The target is a CheY-like chemotaxis protein from Paraburkholderia.

Target sequence: MTQRPPHEDEGQFALWRLKSPTSAVDSQSMVVAHAEVSVGESMALLLRLKGFVAVATSTMENLELMLEHWKPRVLLIDTRLCHADDFRFVRQAAGDAAFDGVLIVAMTNIFPEETARDIRQIGFDGLCRKPCPVWKLAEAL

Starting minibinder: MSEEERQRVGRELISKFRAYVSFVRNIMKGSDAEKKAAVEKAYKIYVAALYQINAEDYLDELDRLYEDFLN

Predicted starting complex, target first:
């Protein structure tokens, strides 16, 4: 006996905080920080095909180095990258004026350890349940 | 995603992978092992991308390009 396949809409995406872009951010740019290299790279590839300037990285260390030089409009972060230090980067970014124009979006597992309320309270501006559907993400921005 | 956009993106993914395999075969410097690893990494990325847009109908062509690279 087989389960009915999930509908496309069951991979939910939500933004609860909208930020206007600032002069500090590149309005066409997105960064995907994903623990699984091929998943992050495939998302960046699809985003580039939709016209964004998109890159992927697989560690918080590389992400933070990248962000020293410029700020993307959208920063998608796999929550698995953030657990070890209790989301230190995101908590700090939420209070940092340099990130006022950056939408910081959590990519969460299907069965996340964090509730949507937890994600919001940490300082994320939205969430996307993995696998994050690129076309819905692109439409929301 | 419209069906037209799905087909367009699927075809673009195949075209990009084909171009990458050609680049690795004809231009990239490195050992055979390094070239094989590069194409395998790309293959996994393109498989994931095809699944994300529900374009599994392009997997046979992707597999053909990958197998041709391997011999």
């Amino acid at each position: 006996m087989t389960q009915r396949p999930p509908h496309e809409d069951e991979g939910q995406f939500a933004l609860w905080r909208l930020k206007s872009p600032t002069s500090a951010v590149d309005s066409q740019s997105m960064v995907v920080a994903h623990a699984e290299v091929s998943v992050g790279e495939s998302m960046a590839l699809l985003l580039r095909l939709k016209g964004f300037v998109a890159v992927a990285t697989s560690t918080m260390e590389n992400l933070e180095l990248m962000l020293e030089h410029w700020k993307p409009r959208v920063l998608l972060i796999d929550t698995r990258l953030c657990h070890a230090d209790d989301f230190r980067f995101v908590r700090q970014a939420a209070g940092d004026a340099a990130f006022d124009g950056v939408l910081i979006v959590a990519m969460t597992n299907i069965f996340p350890e964090e509730t949507a309320r937890d994600i919001r309270q940490i300082g994320f501006d939205g969430l996307c349940r993995k696998p994050c559907p690129v076309w819905k993400l692109a439409e929301a921005l | 995603m419209s069906e037209e956009e799905r087909q367009r993106v699927g075809r673009e993914l195949i075209s990009k992978f084909r171009a990458y395999v050609s680049f690795v075969r004809n231009i990239m410097k490195g050992s055979d092992a390094e070239k094989k690893a590069a194409v395998e990494k790309a293959y996994k990325i393109y498989v994931a991308a095809l699944y994300q847009i529900n374009a599994e109908d392009y997997l046979d062509e992707l597999d053909r390009l990958y197998e041709d690279f391997l011999n």

All structures here are computed rather than measured, so every effect on binding is a prediction.

Is p.Glu5Ile predicted to be an improvement or a regression from the starting design? A large regression. Glu5, in the binder's first helix, forms a salt bridge with target Lys50, and with isoleucine there the complex cannot be modelled reliably. The site probably needs a polar group that a branched hydrocarbon cannot supply. The starting design remains the current lead.

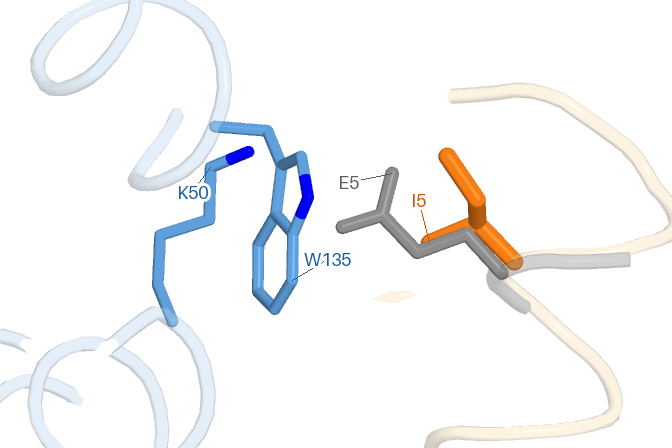
The site of p.Glu5Ile, with the old side chain in gray, the new one in orange, and target Lys50 and Trp135 in blue. In every panel, a dashed line is a polar contact in that particular model; the text counts only contacts that most of the models share.

How does p.Ala48Thr alter the modelled interaction with the target? It enhances it. Ala48, in the binder's second helix, only grazes target Ser38 and Ser42, whereas threonine rests against Ser42. The slightly larger side chain seems to fill a gap, and its hydroxyl suits polar neighbors. This mutant becomes the current lead.

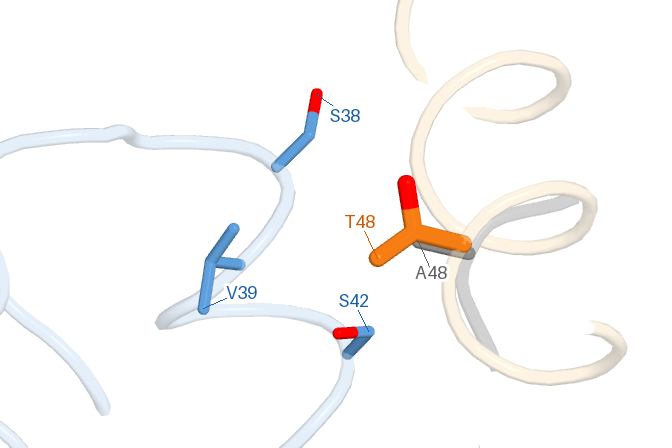
The p.Ala48Thr mutation with target Ser38, Val39 and Ser42.

True or false: with p.Gln52Lys, is the binder expected to bind less well than the current lead? True, far less well. Gln52, in the binder's second helix, hydrogen-bonds to target Ser42 and lies against target Leu46, while the lysine mutant finds no dependable placement. Replacing a neutral amide with a longer, charged side chain may crowd the site and bury a charge beside the leucine.

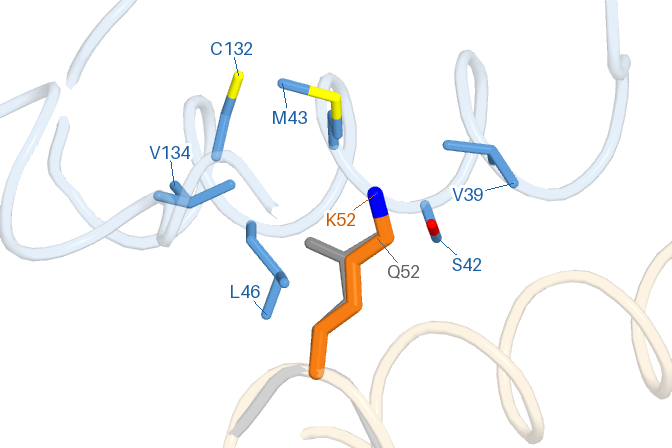
The p.Gln52Lys mutant overlaid on the lead's pose, with target residues including Ser42, Leu46, Cys132 and Val134.

Does p.Arg6Lys damage the interface? No, binding is predicted to hold. Neither side chain makes lasting contact with the target from this spot in the binder's first helix, and the positive charge is preserved. A tie does not replace the current lead, so the binder keeps Arg6.

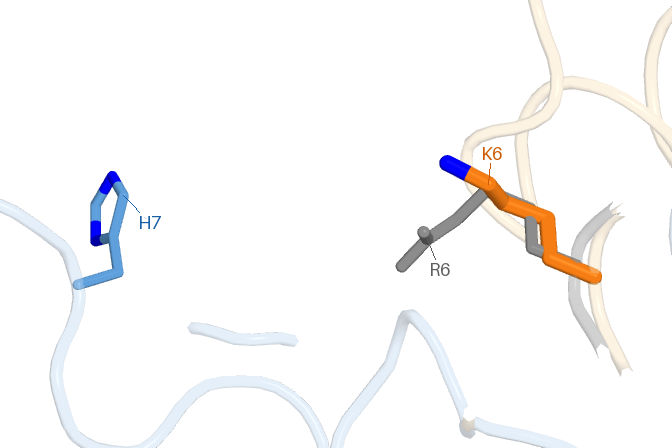
The p.Arg6Lys mutation with target His7.

In predicted binding, is p.Glu56Lys a step forward or back? Neither; it performs on par. Position 56, in the binder's third helix, has no regular partner on the target with either residue, which may be why even reversing its charge matters little.

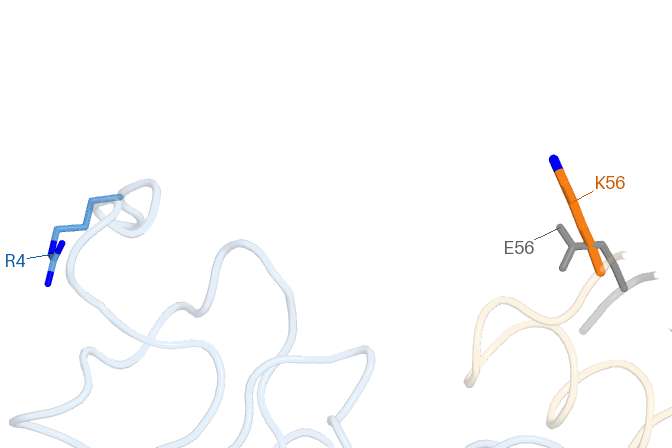
The p.Glu56Lys mutation with target Arg4.

What does p.Tyr51Lys do to the computed interaction? It greatly diminishes it. Tyr51, in the binder's second helix, has no persistent target contact, yet the mutant yields no trustworthy complex. The contacts do not explain this, although the ring might support the binder's own fold.

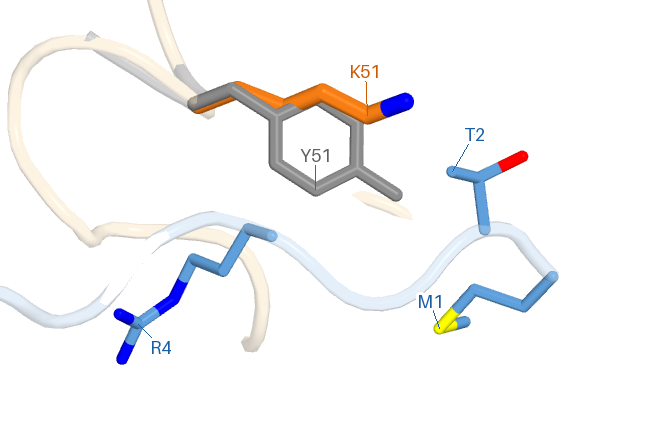
The p.Tyr51Lys mutant overlaid on the lead's pose, with target Met1, Thr2 and Arg4.

Is it true that p.Glu56Gly lowers predicted binding? No, binding is expected to stay about the same. Glycine, like glutamate, forms no lasting target contact at binder position 56. Together with the lysine mutant, this suggests that the interface asks little of this side chain. Glu56 stays.

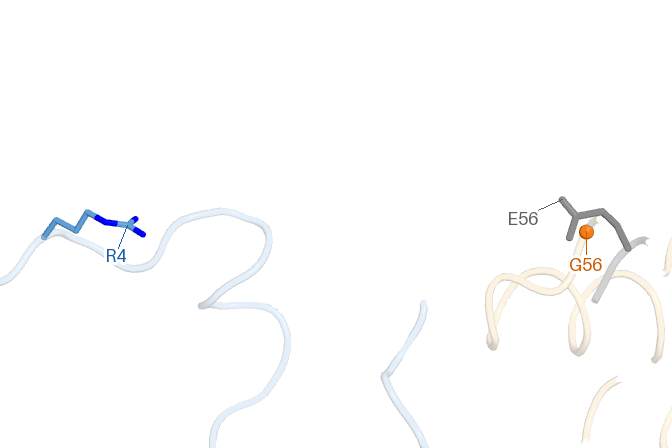
The p.Glu56Gly mutation with target Arg4.

Would p.Asn54Asp harm the interface? No, modelled binding holds. Neither the amide nor the similarly sized acid consistently engages the target from this binder loop. The neighboring binder residue Ile53 gains a contact with target Trp135, but without evident benefit, and the mutation is not kept.

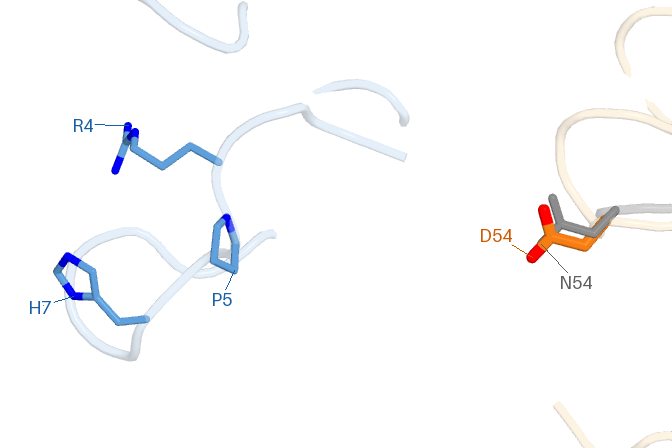
The p.Asn54Asp mutation with target Arg4, Pro5 and His7.

Is p.Ile45Ser an improvement or a regression in predicted binding? A large regression. Ile45, in the binder's second helix, presses against target Glu41 and Ser42, whereas serine only brushes these two and Ser38. A new hydrogen bond from binder Gln52 to the backbone of target Cys132 does not make up the difference. Although this target patch is polar, it appears to need nonpolar bulk resting on it.

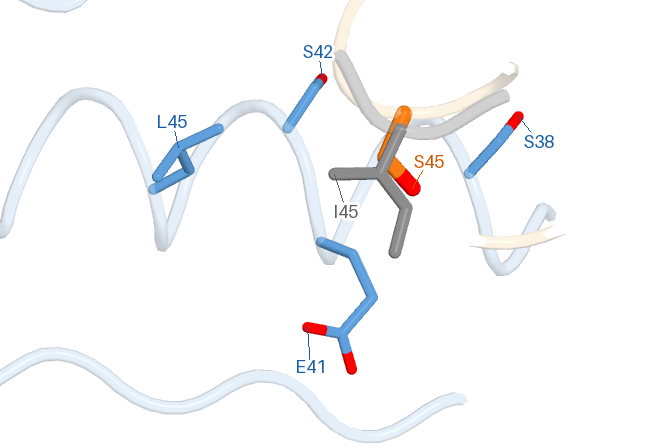
The p.Ile45Ser mutation with target Ser38, Glu41, Ser42 and Leu45.

How is p.Tyr46Ser expected to change the interaction? It diminishes it. Tyr46, in the binder's second helix, leans on target Leu45, and serine loses that contact. The short polar side chain presumably leaves bare a hydrophobic surface that the ring covers.

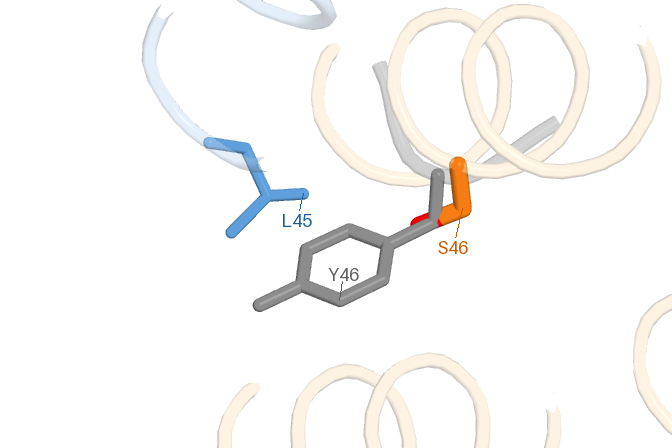
The p.Tyr46Ser mutation with target Leu45.

True or false: does p.Ile53Leu weaken predicted binding? True, and severely. Ile53, at the end of the binder's second helix, contacts target Leu46, but the leucine mutant has no reliable bound arrangement. The two side chains match in size and are both hydrophobic, so the likely issue is shape: isoleucine branches next to the backbone, and leucine one carbon farther out.

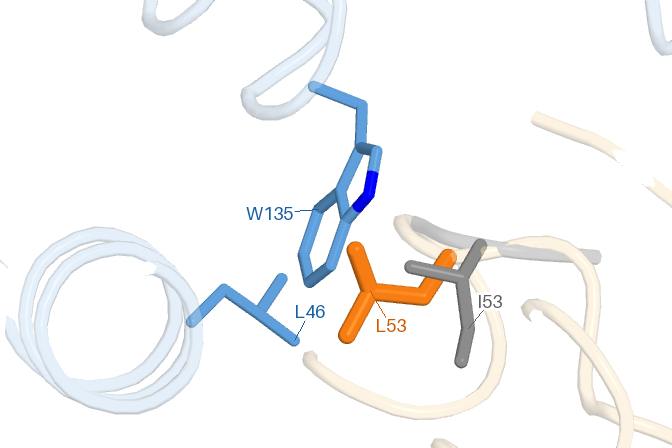
The p.Ile53Leu mutant overlaid on the lead's pose, with target Leu46 and Trp135.

Does p.Thr48Asp damage the interface? Yes, binding is predicted to suffer greatly. Binder Thr48 sits against target Ser42, and with aspartate the binder's placement becomes uncertain. Since alanine and threonine are both accommodated, the trouble is plausibly the charge, which is costly to shield from water without a partner.

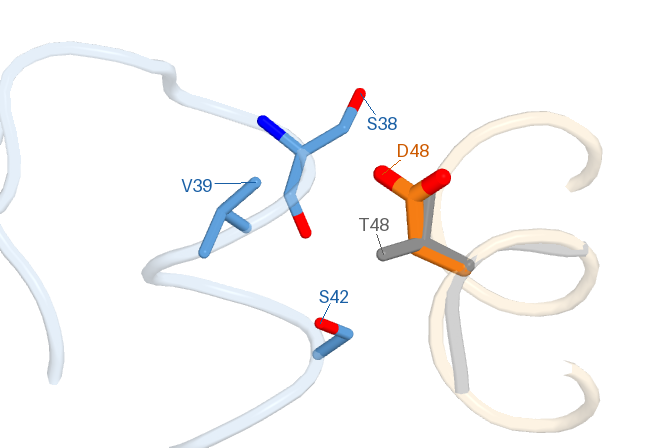
The p.Thr48Asp mutant overlaid on the lead's pose, with target Ser38, Val39 and Ser42.

Is p.Val9Lys better or worse than the current lead in computed binding? Far worse. Val9, in the binder's first helix, lies against target Trp135, and the lysine mutant gives no credible complex. A compact hydrophobic side chain suits the indole ring, while a long, charged one probably cannot fit the same space.

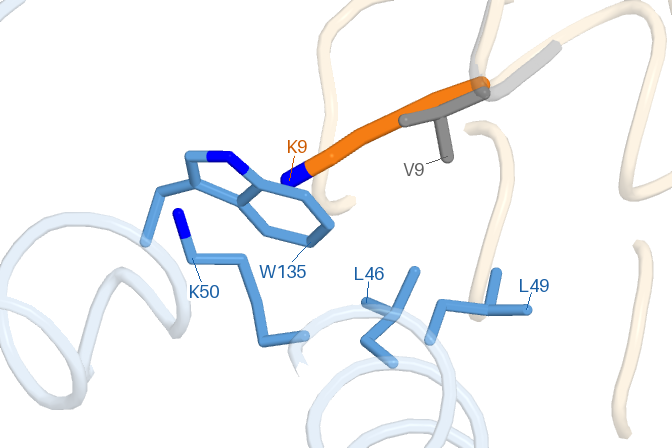
The p.Val9Lys mutant overlaid on the lead's pose, with target Leu46, Leu49, Lys50 and Trp135.

What effect does p.Glu5Leu have on the modelled interaction? It sharply diminishes it. In the current lead, binder Glu5 forms a salt bridge with target Lys50 and both touches and hydrogen-bonds to target Trp135. With leucine, no dependable binding mode emerges. Leucine favors helices yet fares as isoleucine does, which points to the loss of glutamate's polar end as the shared cause.

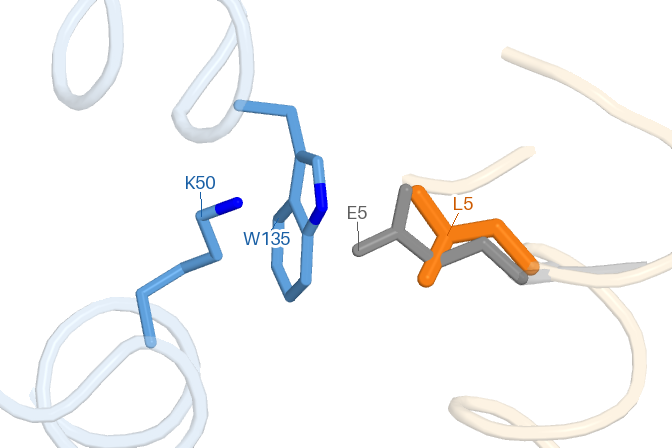
The p.Glu5Leu mutant overlaid on the lead's pose, with target Lys50 and Trp135.

Is it true that p.Ile45Val binds less well than the current lead in the predictions? No, it is expected to bind about as well. Valine preserves isoleucine's contacts with target Glu41 and Ser42. Set beside the serine mutant, this suggests that binder position 45 can spare a carbon if it stays branched and nonpolar. Ile45 is retained.

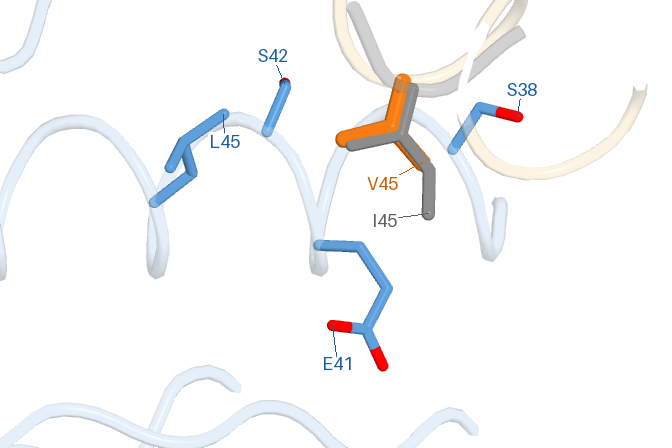
The p.Ile45Val mutation with target Ser38, Glu41, Ser42 and Leu45.

Would p.Leu13Gln hurt the interface? Yes, predicted binding falls steeply. Leu13, in the binder's first helix, nestles against target Leu45 and Leu49, while the glutamine mutant cannot be placed with any certainty. An amide among these leucines would probably give up hydrogen bonds to water and find no replacements.

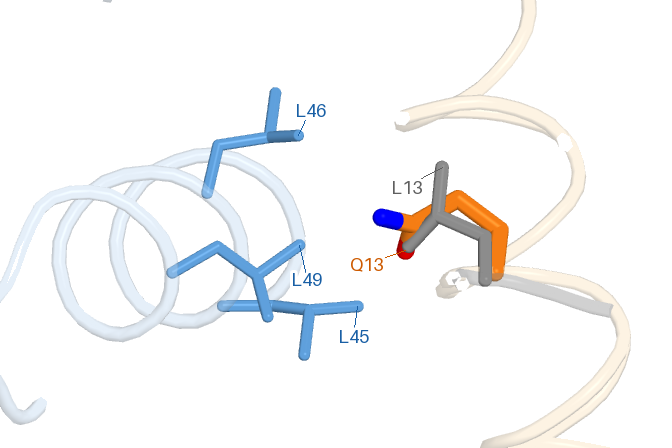
The p.Leu13Gln mutant overlaid on the lead's pose, with target Leu45, Leu46 and Leu49.

For predicted binding, is p.Gln52Asn an improvement or a regression? An improvement. Binder residue 52 keeps its contact with target Leu46 but trades the hydrogen bond to target Ser42 for bonds to the backbone of target Cys132 and Val134. Elsewhere, binder Leu13 gains contact with target Leu46 and binder Ile53 with target Trp135, while binder Glu5 loses its salt bridge to target Lys50. The shorter amide, which unlike lysine can both donate and accept hydrogen bonds, seems to match the backbone where a target loop enters a helix. This mutant, which also carries Thr48, becomes the current lead.

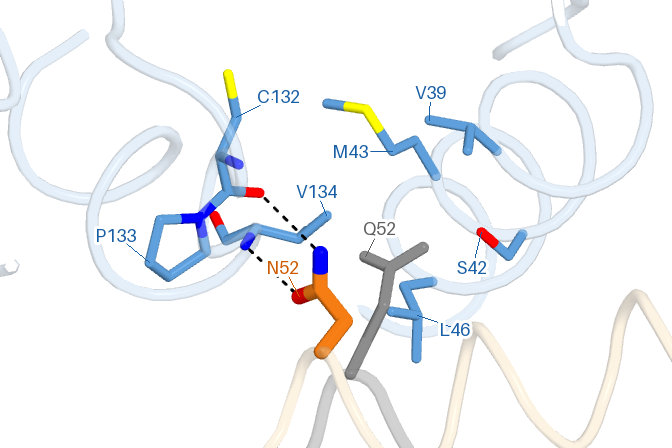
The p.Gln52Asn mutation with target residues including Ser42, Leu46, Cys132 and Val134.

How does p.Lys44Asn alter the computed interaction? It leaves it essentially unchanged. Both side chains only skim target Ser38 from the binder's second helix. The salt bridge between binder Glu5 and target Lys50 returns without clear gain, suggesting that this bridge alone does not account for the glutamate's value. The binder keeps Lys44.

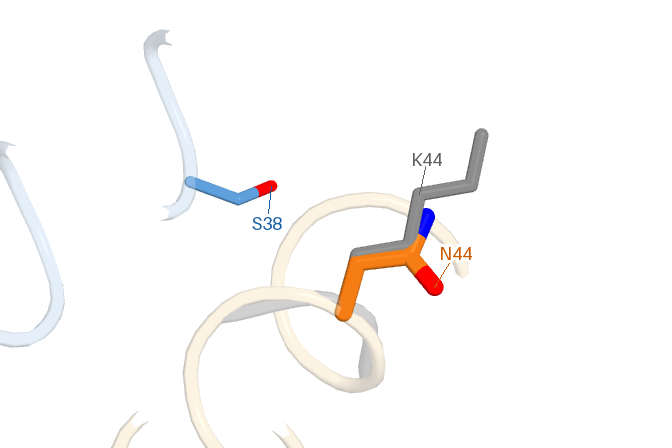
The p.Lys44Asn mutation with target Ser38.

True or false: is p.Glu12Asp predicted to bind less well than the current lead? True, by a wide margin. Glu12, in the binder's first helix, rests on target Leu49, and the aspartate mutant gives no convincing complex. The charge is unchanged, so the missing methylene may be needed to reach the leucine. Aspartate's poorer fit in helices could also contribute.

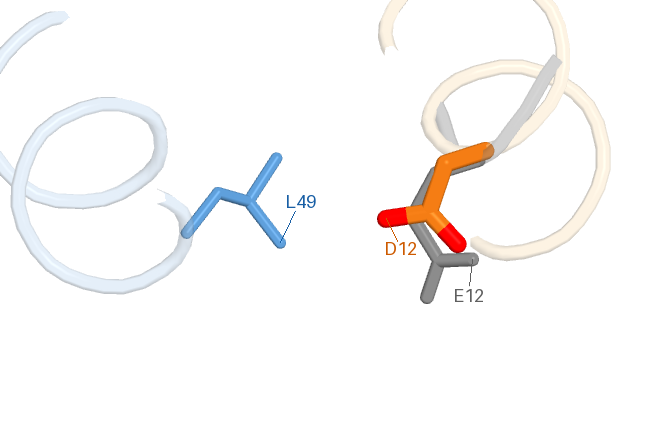
The p.Glu12Asp mutant overlaid on the lead's pose, with target Leu49.

The best design overall is therefore p.Ala48Thr + p.Gln52Asn. It is predicted to bind far better than the starting design, and its interface is modelled with confidence.

Final sequence: MSEEERQRVGRELISKFRAYVSFVRNIMKGSDAEKKAAVEKAYKIYVTALYNINAEDYLDELDRLYEDFLN

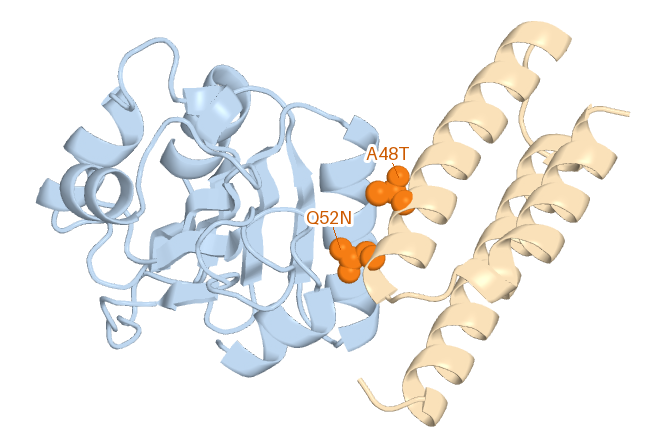
The whole final complex, with the target in pale blue, the binder in pale orange, and binder Thr48 and Asn52 side chains as orange spheres.

The predictions favor a binder that covers target Leu45, Leu46, Leu49 and Trp135 with closely fitting nonpolar surfaces. From the binder's first helix, Leu13 meets the target leucines, Glu12 and Lys16 lay long side chains on target Leu49, and Met1 and Val9 meet target Trp135. Glutamate is preferred over isoleucine or leucine at binder position 5, where it hydrogen-bonds to that tryptophan. From the binder's second helix, the ring of Tyr46 covers target Leu45, the small Ala49 meets target Leu46, and Ile53 spans target Leu46 and Trp135.

Around target Ser42, the predictions favor a branched nonpolar residue, isoleucine or valine, at binder position 45, and threonine at position 48, which in the final design also touches target Val39. At binder position 52 they favor asparagine, a short neutral amide that bonds to the backbone of target Cys132 and Val134.

Binder positions 6, 44, 54 and 56 tolerate the mutations tried but gain nothing from them. The predictions argue against lysine at binder positions 9 and 52, aspartate at 48, glutamine at 13, and serine at 45 or 46. They also disfavor some changes that look harmless: shortening binder Glu12, moving the branch of binder Ile53, and putting lysine in place of binder Tyr51, even though that residue makes no lasting contact with the target.